# Fitting a nanobody to ribosomal protein eL30

A binding site that mixes greasy and charged groups poses a double problem: the binder must cover the nonpolar surface without leaving polar atoms stranded or bringing like charges together. Here the target was the large ribosomal subunit protein eL30 from a Hadesarchaea archaeon, where methionine, leucine, proline and phenylalanine lay beside a helix rich in charged residues.

Target sequence: MDMEKELARAMQTGKVVLGTDRSLKAVKRGEAKLVILASNCPEDVADDFKHYSKISELKVIHLDKNSRELGIICGVPFTVNVLAVIDPGDSAILSAVGSG

Starting nanobody: DVQLVESGGGLVNPGGSLRLSCAASGRTSSIYWMGWFRQAPGKEREFVVAIFGGGNTFDAVSLEGRFTISRDNAKNTVYLQINSLRPEDTAVYYCASLVPRGGDYYPGDGAEYYWGQGTLVTVSS

This is the structural model for those sequences.
Amino acid sequence: MDMEKELARAMQTGKVVLGTDRSLKAVKRGEAKLVILASNCPEDVADDFKHYSKISELKVIHLDKNSRELGIICGVPFTVNVLAVIDPGDSAILSAVGSG
Amino acid sequence: DVQLVESGGGLVNPGGSLRLSCAASGRTSSIYWMGWFRQAPGKEREFVVAIFGGGNTFDAVSLEGRFTISRDNAKNTVYLQINSLRPEDTAVYYCASLVPRGGDYYPGDGAEYYWGQGTLVTVSS
């Protein structure tokens, strides 16, 4: 399963929010199904999302990509520390995280 | 290919507002996102805001609250609403689109940017 391709598909056909604040809001509203953290995401930020994964069905993963690389994967010209998938659309991104 | 035509640029006073338009034609169903960049004199071209196929919008964090993108129901035209204009917003504003190559749905290495000719926004007292 190619996580990079599946994330791009979710960006195009589903609903994804980019950025720490927007992602946290989606998580607090129970809208987020998956949070992806860049490898250089600050530890305290990552811990907030991991807390929510323990009290809900939210999945939280680190990609082995820094925030610049994650931005490229998303097809955006800016760095991405955190993103949240609300609707995977046509992507298999939720399957790729859980079991593949 | 994709063709982009901007309009709406001009001279405005500080504190004013302006709405730019960008009409797309050609292979518009292949567009990954449409958006806006700007280039101020002596600076590099910088990202402003984009809208993706599913309606998701993303903006540069440093410009939060002043730059809003919207899309016409026809889905071939996007608008940039610029509020509370400042002299530092003076720039050529370029409509841009990102198109994946090779029929892929993701940008990857082969994605291409398509650019309009630009529309000048000048903010002066």

Residues were numbered sequentially along each chain, without an antibody numbering scheme. Each step altered the best design so far, called the parent. All structures were predicted, and every outcome came from comparing computed interfaces, not from measurement.

## 1. Y32->L

In the binder's CDR1, Y32 rested against target Q12 and hydrogen-bonded to the backbone of target C74. With leucine swapped in, the binder was predicted to bind much like the parent.

L32 still touched Q12, but the C74 bond disappeared, as did the contacts of binder Y105 with target K5 and R9. Those interactions seemed dispensable. The parent was retained.

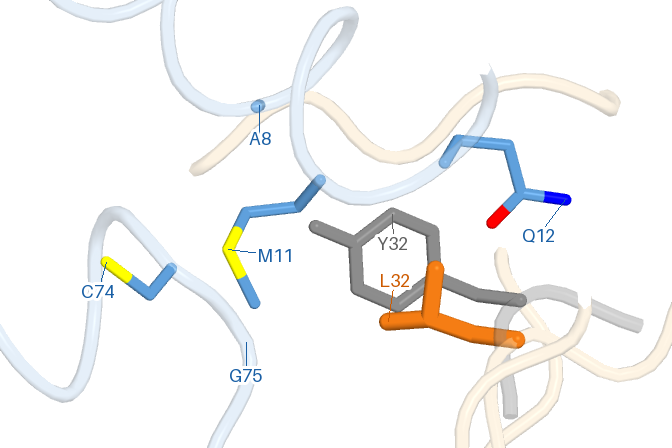
Y32->L near target Q12 and C74, with the old side chain gray, the new one orange and target residues blue. Each close-up shows one of several predicted models, with close polar atoms joined by dashes; only those that persist from model to model count as bonds in the text.

## 2. Y105->R

Y105 in CDR3 lay against target K5 and R9 and hydrogen-bonded to R9. Relative to the parent, Y105->R was predicted to bind better, and it was carried forward.

R105 formed a hydrogen bond with target Q12. Binder D104 gained a salt bridge to target K5, and the backbone of binder D59 bonded to target R22. The benefit may therefore have come partly from other residues settling into better positions.

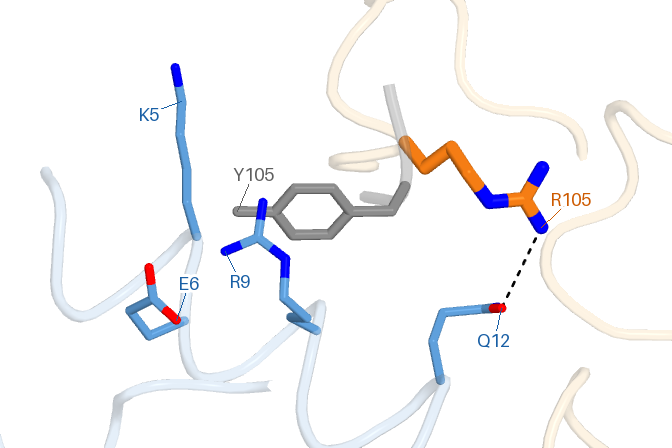
Y105->R with target K5, E6, R9 and Q12.

## 3. N56->Q + G108->S

N56 in CDR2 touched target K15 and bonded to the backbone of V16, while G108 in CDR3 only grazed target I72. Following both changes, the binder was modelled to bind more strongly and became the parent.

Q56 kept the old contacts and added a bond to the backbone of target M11, plausibly because its amide reached farther. S108 met target I73. Elsewhere, binder F52 gained contact with target V76 and the G53 backbone bonded to target Q12, while binder Y32, R105 and Y106 lost hydrogen bonds. Neither change could be credited alone.

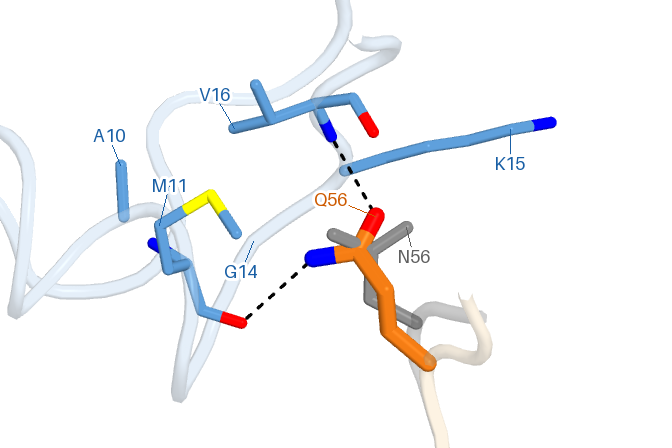
N56->Q with target M11, K15 and V16.

## 4. Q56->F + P107->T

Binder Q56 bonded to the target backbone at M11 and V16, and P107 in CDR3 sat against target G75. With phenylalanine and threonine swapped in, the design ended up a far weaker binder in the prediction and was discarded.

No reliable binding pose emerged. Phenylalanine cannot make the amide's hydrogen bonds, and losing proline may have loosened CDR3, but the two effects could not be separated.

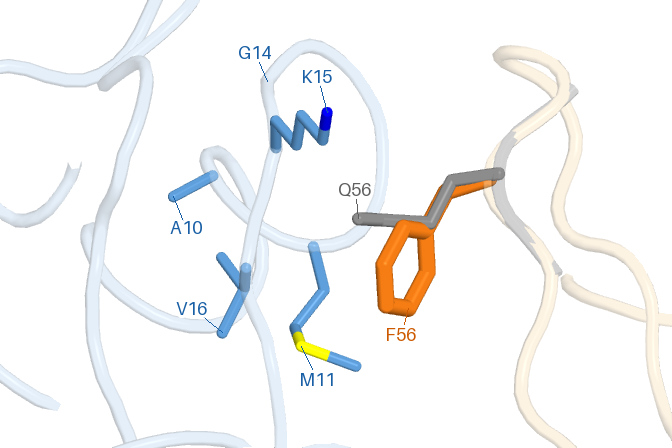
Q56->F laid onto the earlier design's pose, near target M11, K15 and V16.

## 5. F52->D

F52 in CDR2 covered target M11 and V76. Relative to the parent, F52->D was expected to bind far worse, and it was rejected.

The binder could no longer be placed with confidence. A likely reason was that aspartate removed a broad nonpolar contact and put a strongly hydrated charge against a greasy patch.

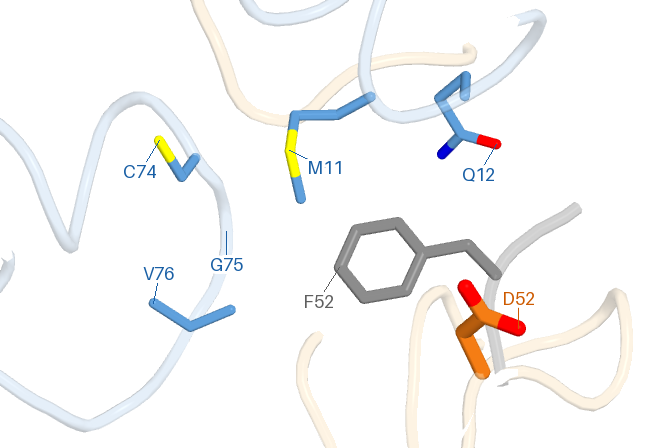
F52->D with target M11, Q12 and V76.

## 6. Y106->T

Y106 in CDR3 leaned on target K5 and A8 and hydrogen-bonded to R9. Following Y106->T, computed binding was about as strong as before, so the parent stayed.

T106 touched only K5. New hydrogen bonds, from binder Y32 to the target C74 backbone and from binder S108 to target E4, may have offset the loss of the ring.

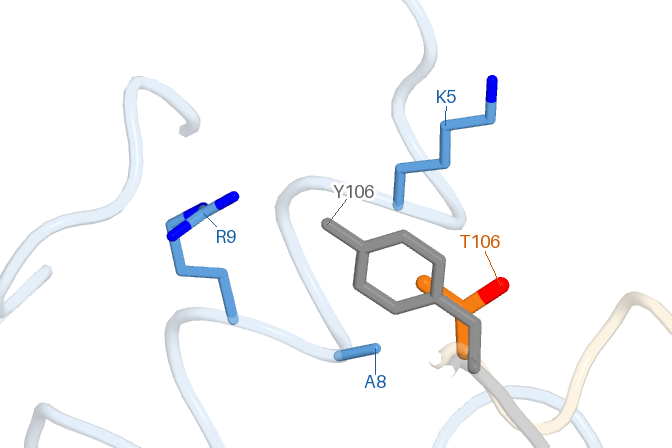
Y106->T with target K5, A8 and R9.

## 7. Y106->E

The same tyrosine, facing target K5, A8 and R9, was next changed to glutamate. This swap left a far weaker predicted binder, which was dropped.

E106 still lay against K5 and A8, and binder Y32 regained its bond to target C74. The R9 bond was gone, but threonine had lost it harmlessly, so the contacts did not explain the fall. Charge was a possible cause: the carboxylate formed no salt bridge and may have been repelled by target E4.

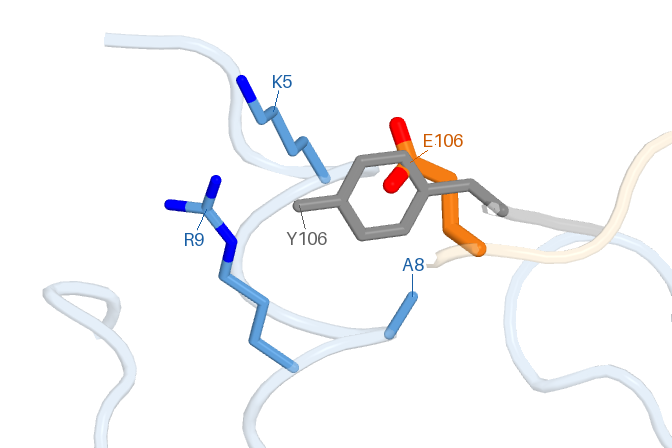
Y106->E with target K5, A8 and R9.

## 8. F58->V

In the parent, F58 of CDR2 contacted target M11 and L18. Relative to that design, F58->V was predicted to bind better, and it became the new parent.

V58 nestled against target L18 and F78, while binder F52 lost contact with target V76. The compact, branched side chain probably fitted this nonpolar patch better, suggesting that shape mattered more than bulk.

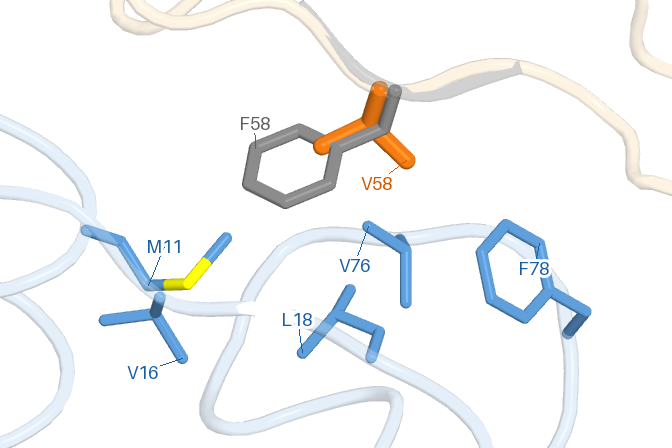
F58->V with target M11, L18 and F78.

## 9. Y106->T

Threonine was tried again in the parent carrying V58, where Y106 still met target K5, A8 and R9. Following the change, the binder was expected to bind about as strongly as before, and tyrosine was kept.

T106 reached both K5 and A8 but not R9. Binder Y32 gained packing against target A8 and lost its backbone bond to Q12. Again, the ring at 106 appeared optional.

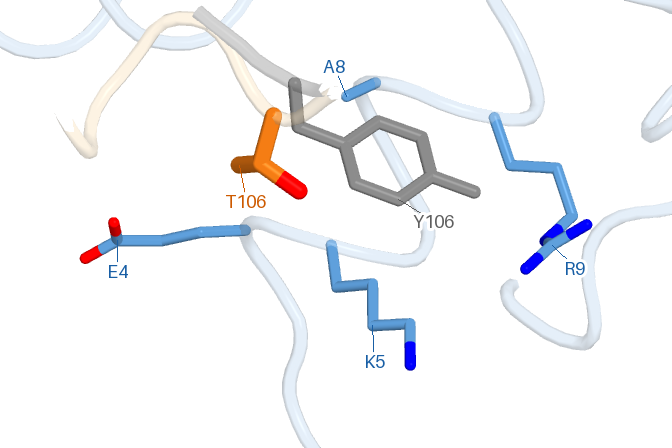
Y106->T with target E4, K5, A8 and R9.

## 10. G53->E + Q56->M

In CDR2, the G53 backbone bonded to target Q12, and Q56 bonded to the target backbone at M11 and V16. With glutamate and methionine swapped in, the modelled binder ended up far weaker, and neither change was kept.

E53 scarcely reached Q12. M56 lay against target M11, K15 and V16 without the amide's hydrogen bonds. Nonpolar contact apparently did not make up for the lost polar interactions, although either change could have caused most of the damage.

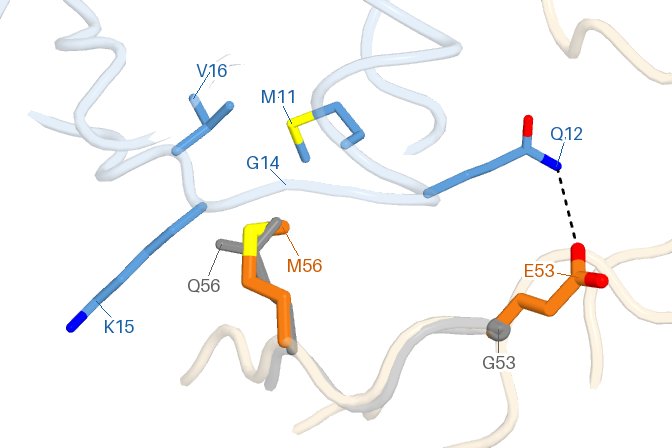
G53->E + Q56->M with target M11, Q12, K15 and V16.

## 11. Y32->I + G102->P

Binder Y32 now bonded to the backbone of target A8, and met target Q12 through both packing and a backbone hydrogen bond. G102 in CDR3 had no lasting target contact. Relative to the parent, the pair was predicted to bind about the same and was not adopted.

I32 kept only the backbone bond to Q12, and P102 found no steady partner. The tyrosine's side-chain contacts seemed to add little, unless proline masked their loss.

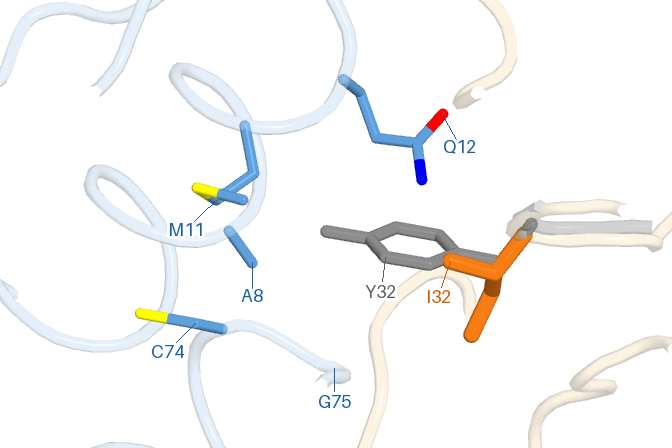
Y32->I with target A8, M11 and Q12.

## 12. Y106->R

Arginine replaced binder Y106, the neighbour of target K5, A8 and R9. Following this change, modelled binding was about as strong as before, and the parent stood.

R106 formed a salt bridge with target D2 and rested on E4 and K5, while binder Y32 settled against target A8. However, binder D104 came close to the like-charged D2, perhaps cancelling the gain. These acidic neighbours also supported the idea that charge had counted against glutamate in step 7.

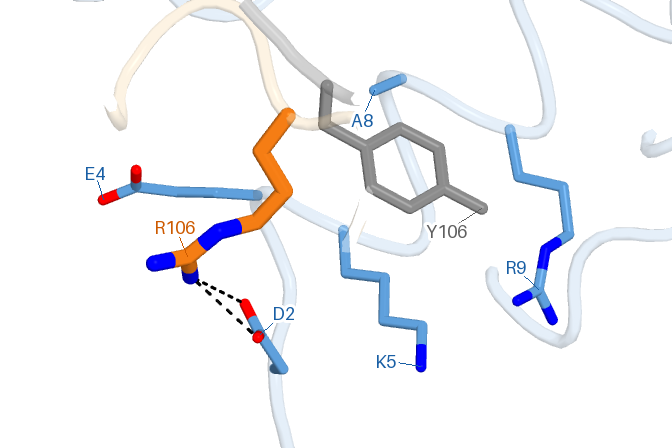
Y106->R with target D2, E4, K5, A8 and R9.

## 13. Y32->H

Binder Y32, which engaged target A8 and Q12, was changed to histidine. The swap produced a weaker predicted binder, which was set aside.

H32 lost the A8 bond but kept the Q12 contacts and added a side-chain hydrogen bond to Q12. Isoleucine had also lost the A8 bond, so the contacts offered no clear explanation. An added hydrogen bond was no guarantee of improvement.

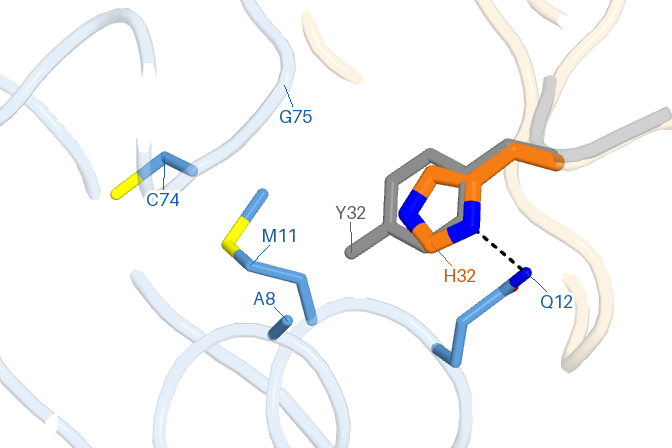
Y32->H with target A8, M11 and Q12.

## 14. Y32->N

Asparagine next took the place of binder Y32 beside target A8 and Q12. Relative to the parent, Y32->N was computed to bind about the same, and tyrosine remained.

N32 bonded to Q12 through both backbone and side chain, giving up the packing and the A8 bond. Since this polar residue was tolerated, polarity alone was unlikely to explain the histidine result.

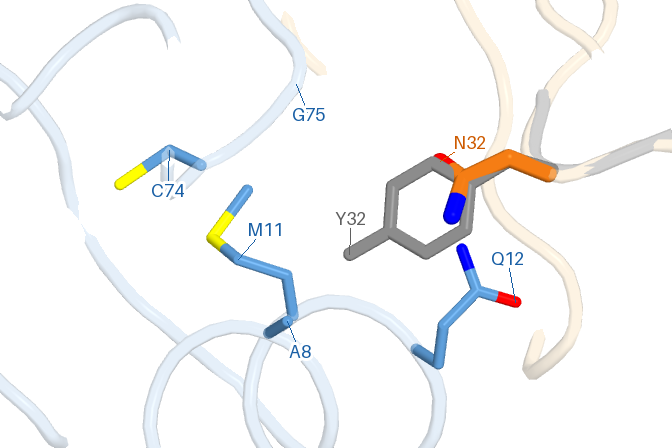
Y32->N with target A8, M11 and Q12.

## 15. Y32->I + Y106->T

This step replaced two binder tyrosines along one target helix: Y32 at A8 and Q12, and Y106 at K5, A8 and R9. Following both changes, the binder was predicted to hold the target about as strongly as before. The parent was unchanged.

I32 retained the backbone bond to Q12, and T106 touched K5. Binder R105 gained packing and a hydrogen bond with Q12, possibly compensating for the missing rings.

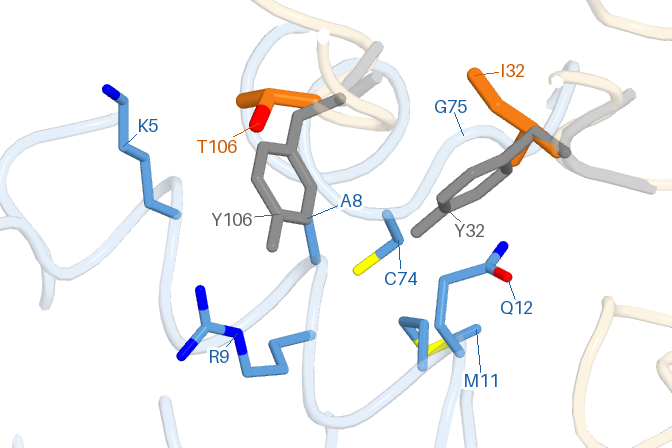
Y32->I + Y106->T with target K5, A8, R9 and Q12.

## 16. Y32->G

Glycine removed the side chain with which binder Y32 met target A8 and Q12. With this swap, the design ended up a far weaker binder in the model and was rejected.

The backbone bond to Q12 survived, but binder L98 lost contact with target G75. Because several smaller residues had been tolerated, glycine may have made CDR1 too flexible or left neighbouring residues unsupported.

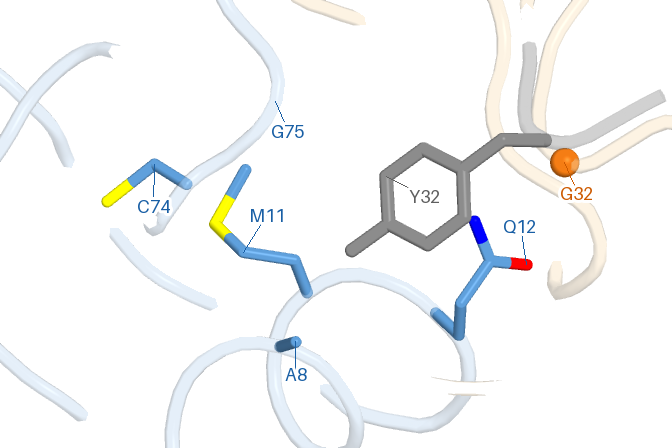
Y32->G with target A8, Q12, C74 and G75.

## The final design and what the target wanted

The best design came from step 8 and carried Y105->R + N56->Q + G108->S + F58->V. It was predicted to bind far better than the starting nanobody, with a confidently modelled interface.

Final sequence: DVQLVESGGGLVNPGGSLRLSCAASGRTSSIYWMGWFRQAPGKEREFVVAIFGGGQTVDAVSLEGRFTISRDNAKNTVYLQINSLRPEDTAVYYCASLVPRGGDRYPSDGAEYYWGQGTLVTVSS

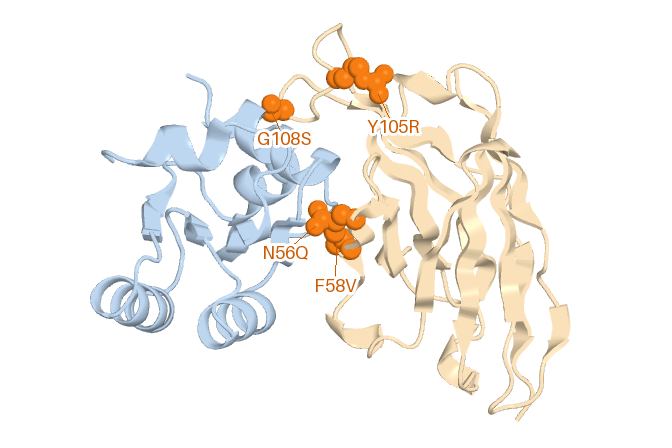
The whole final complex, with the target pale blue, the binder pale orange and side chains that differ from the start as orange spheres.

The predictions favored a nonpolar core, with binder F52 on target M11 and a compact V58 on target L18 and F78. Binder W33, F37, F47, L98 and P107 lined the target loop from G75 to F78, although none was changed alone. Around this core, the favored design used the Q56 amide to bond to the target backbone at M11 and V16, the backbones of Y32, G53 and G54 to hold target Q12, and D59 to pair with target R22.

Arginine was preferred to tyrosine at binder position 105, although neither R105 nor S108 kept a steady contact in the final model. Position 106 accepted tyrosine, threonine or arginine, and position 32 accepted tyrosine, leucine, isoleucine or asparagine. The predictions argued against aspartate at 52, glutamate at 106, and glycine or, less severely, histidine at 32. They also disfavored nonpolar replacements for Q56, though these were tried only alongside changes to G53 or P107.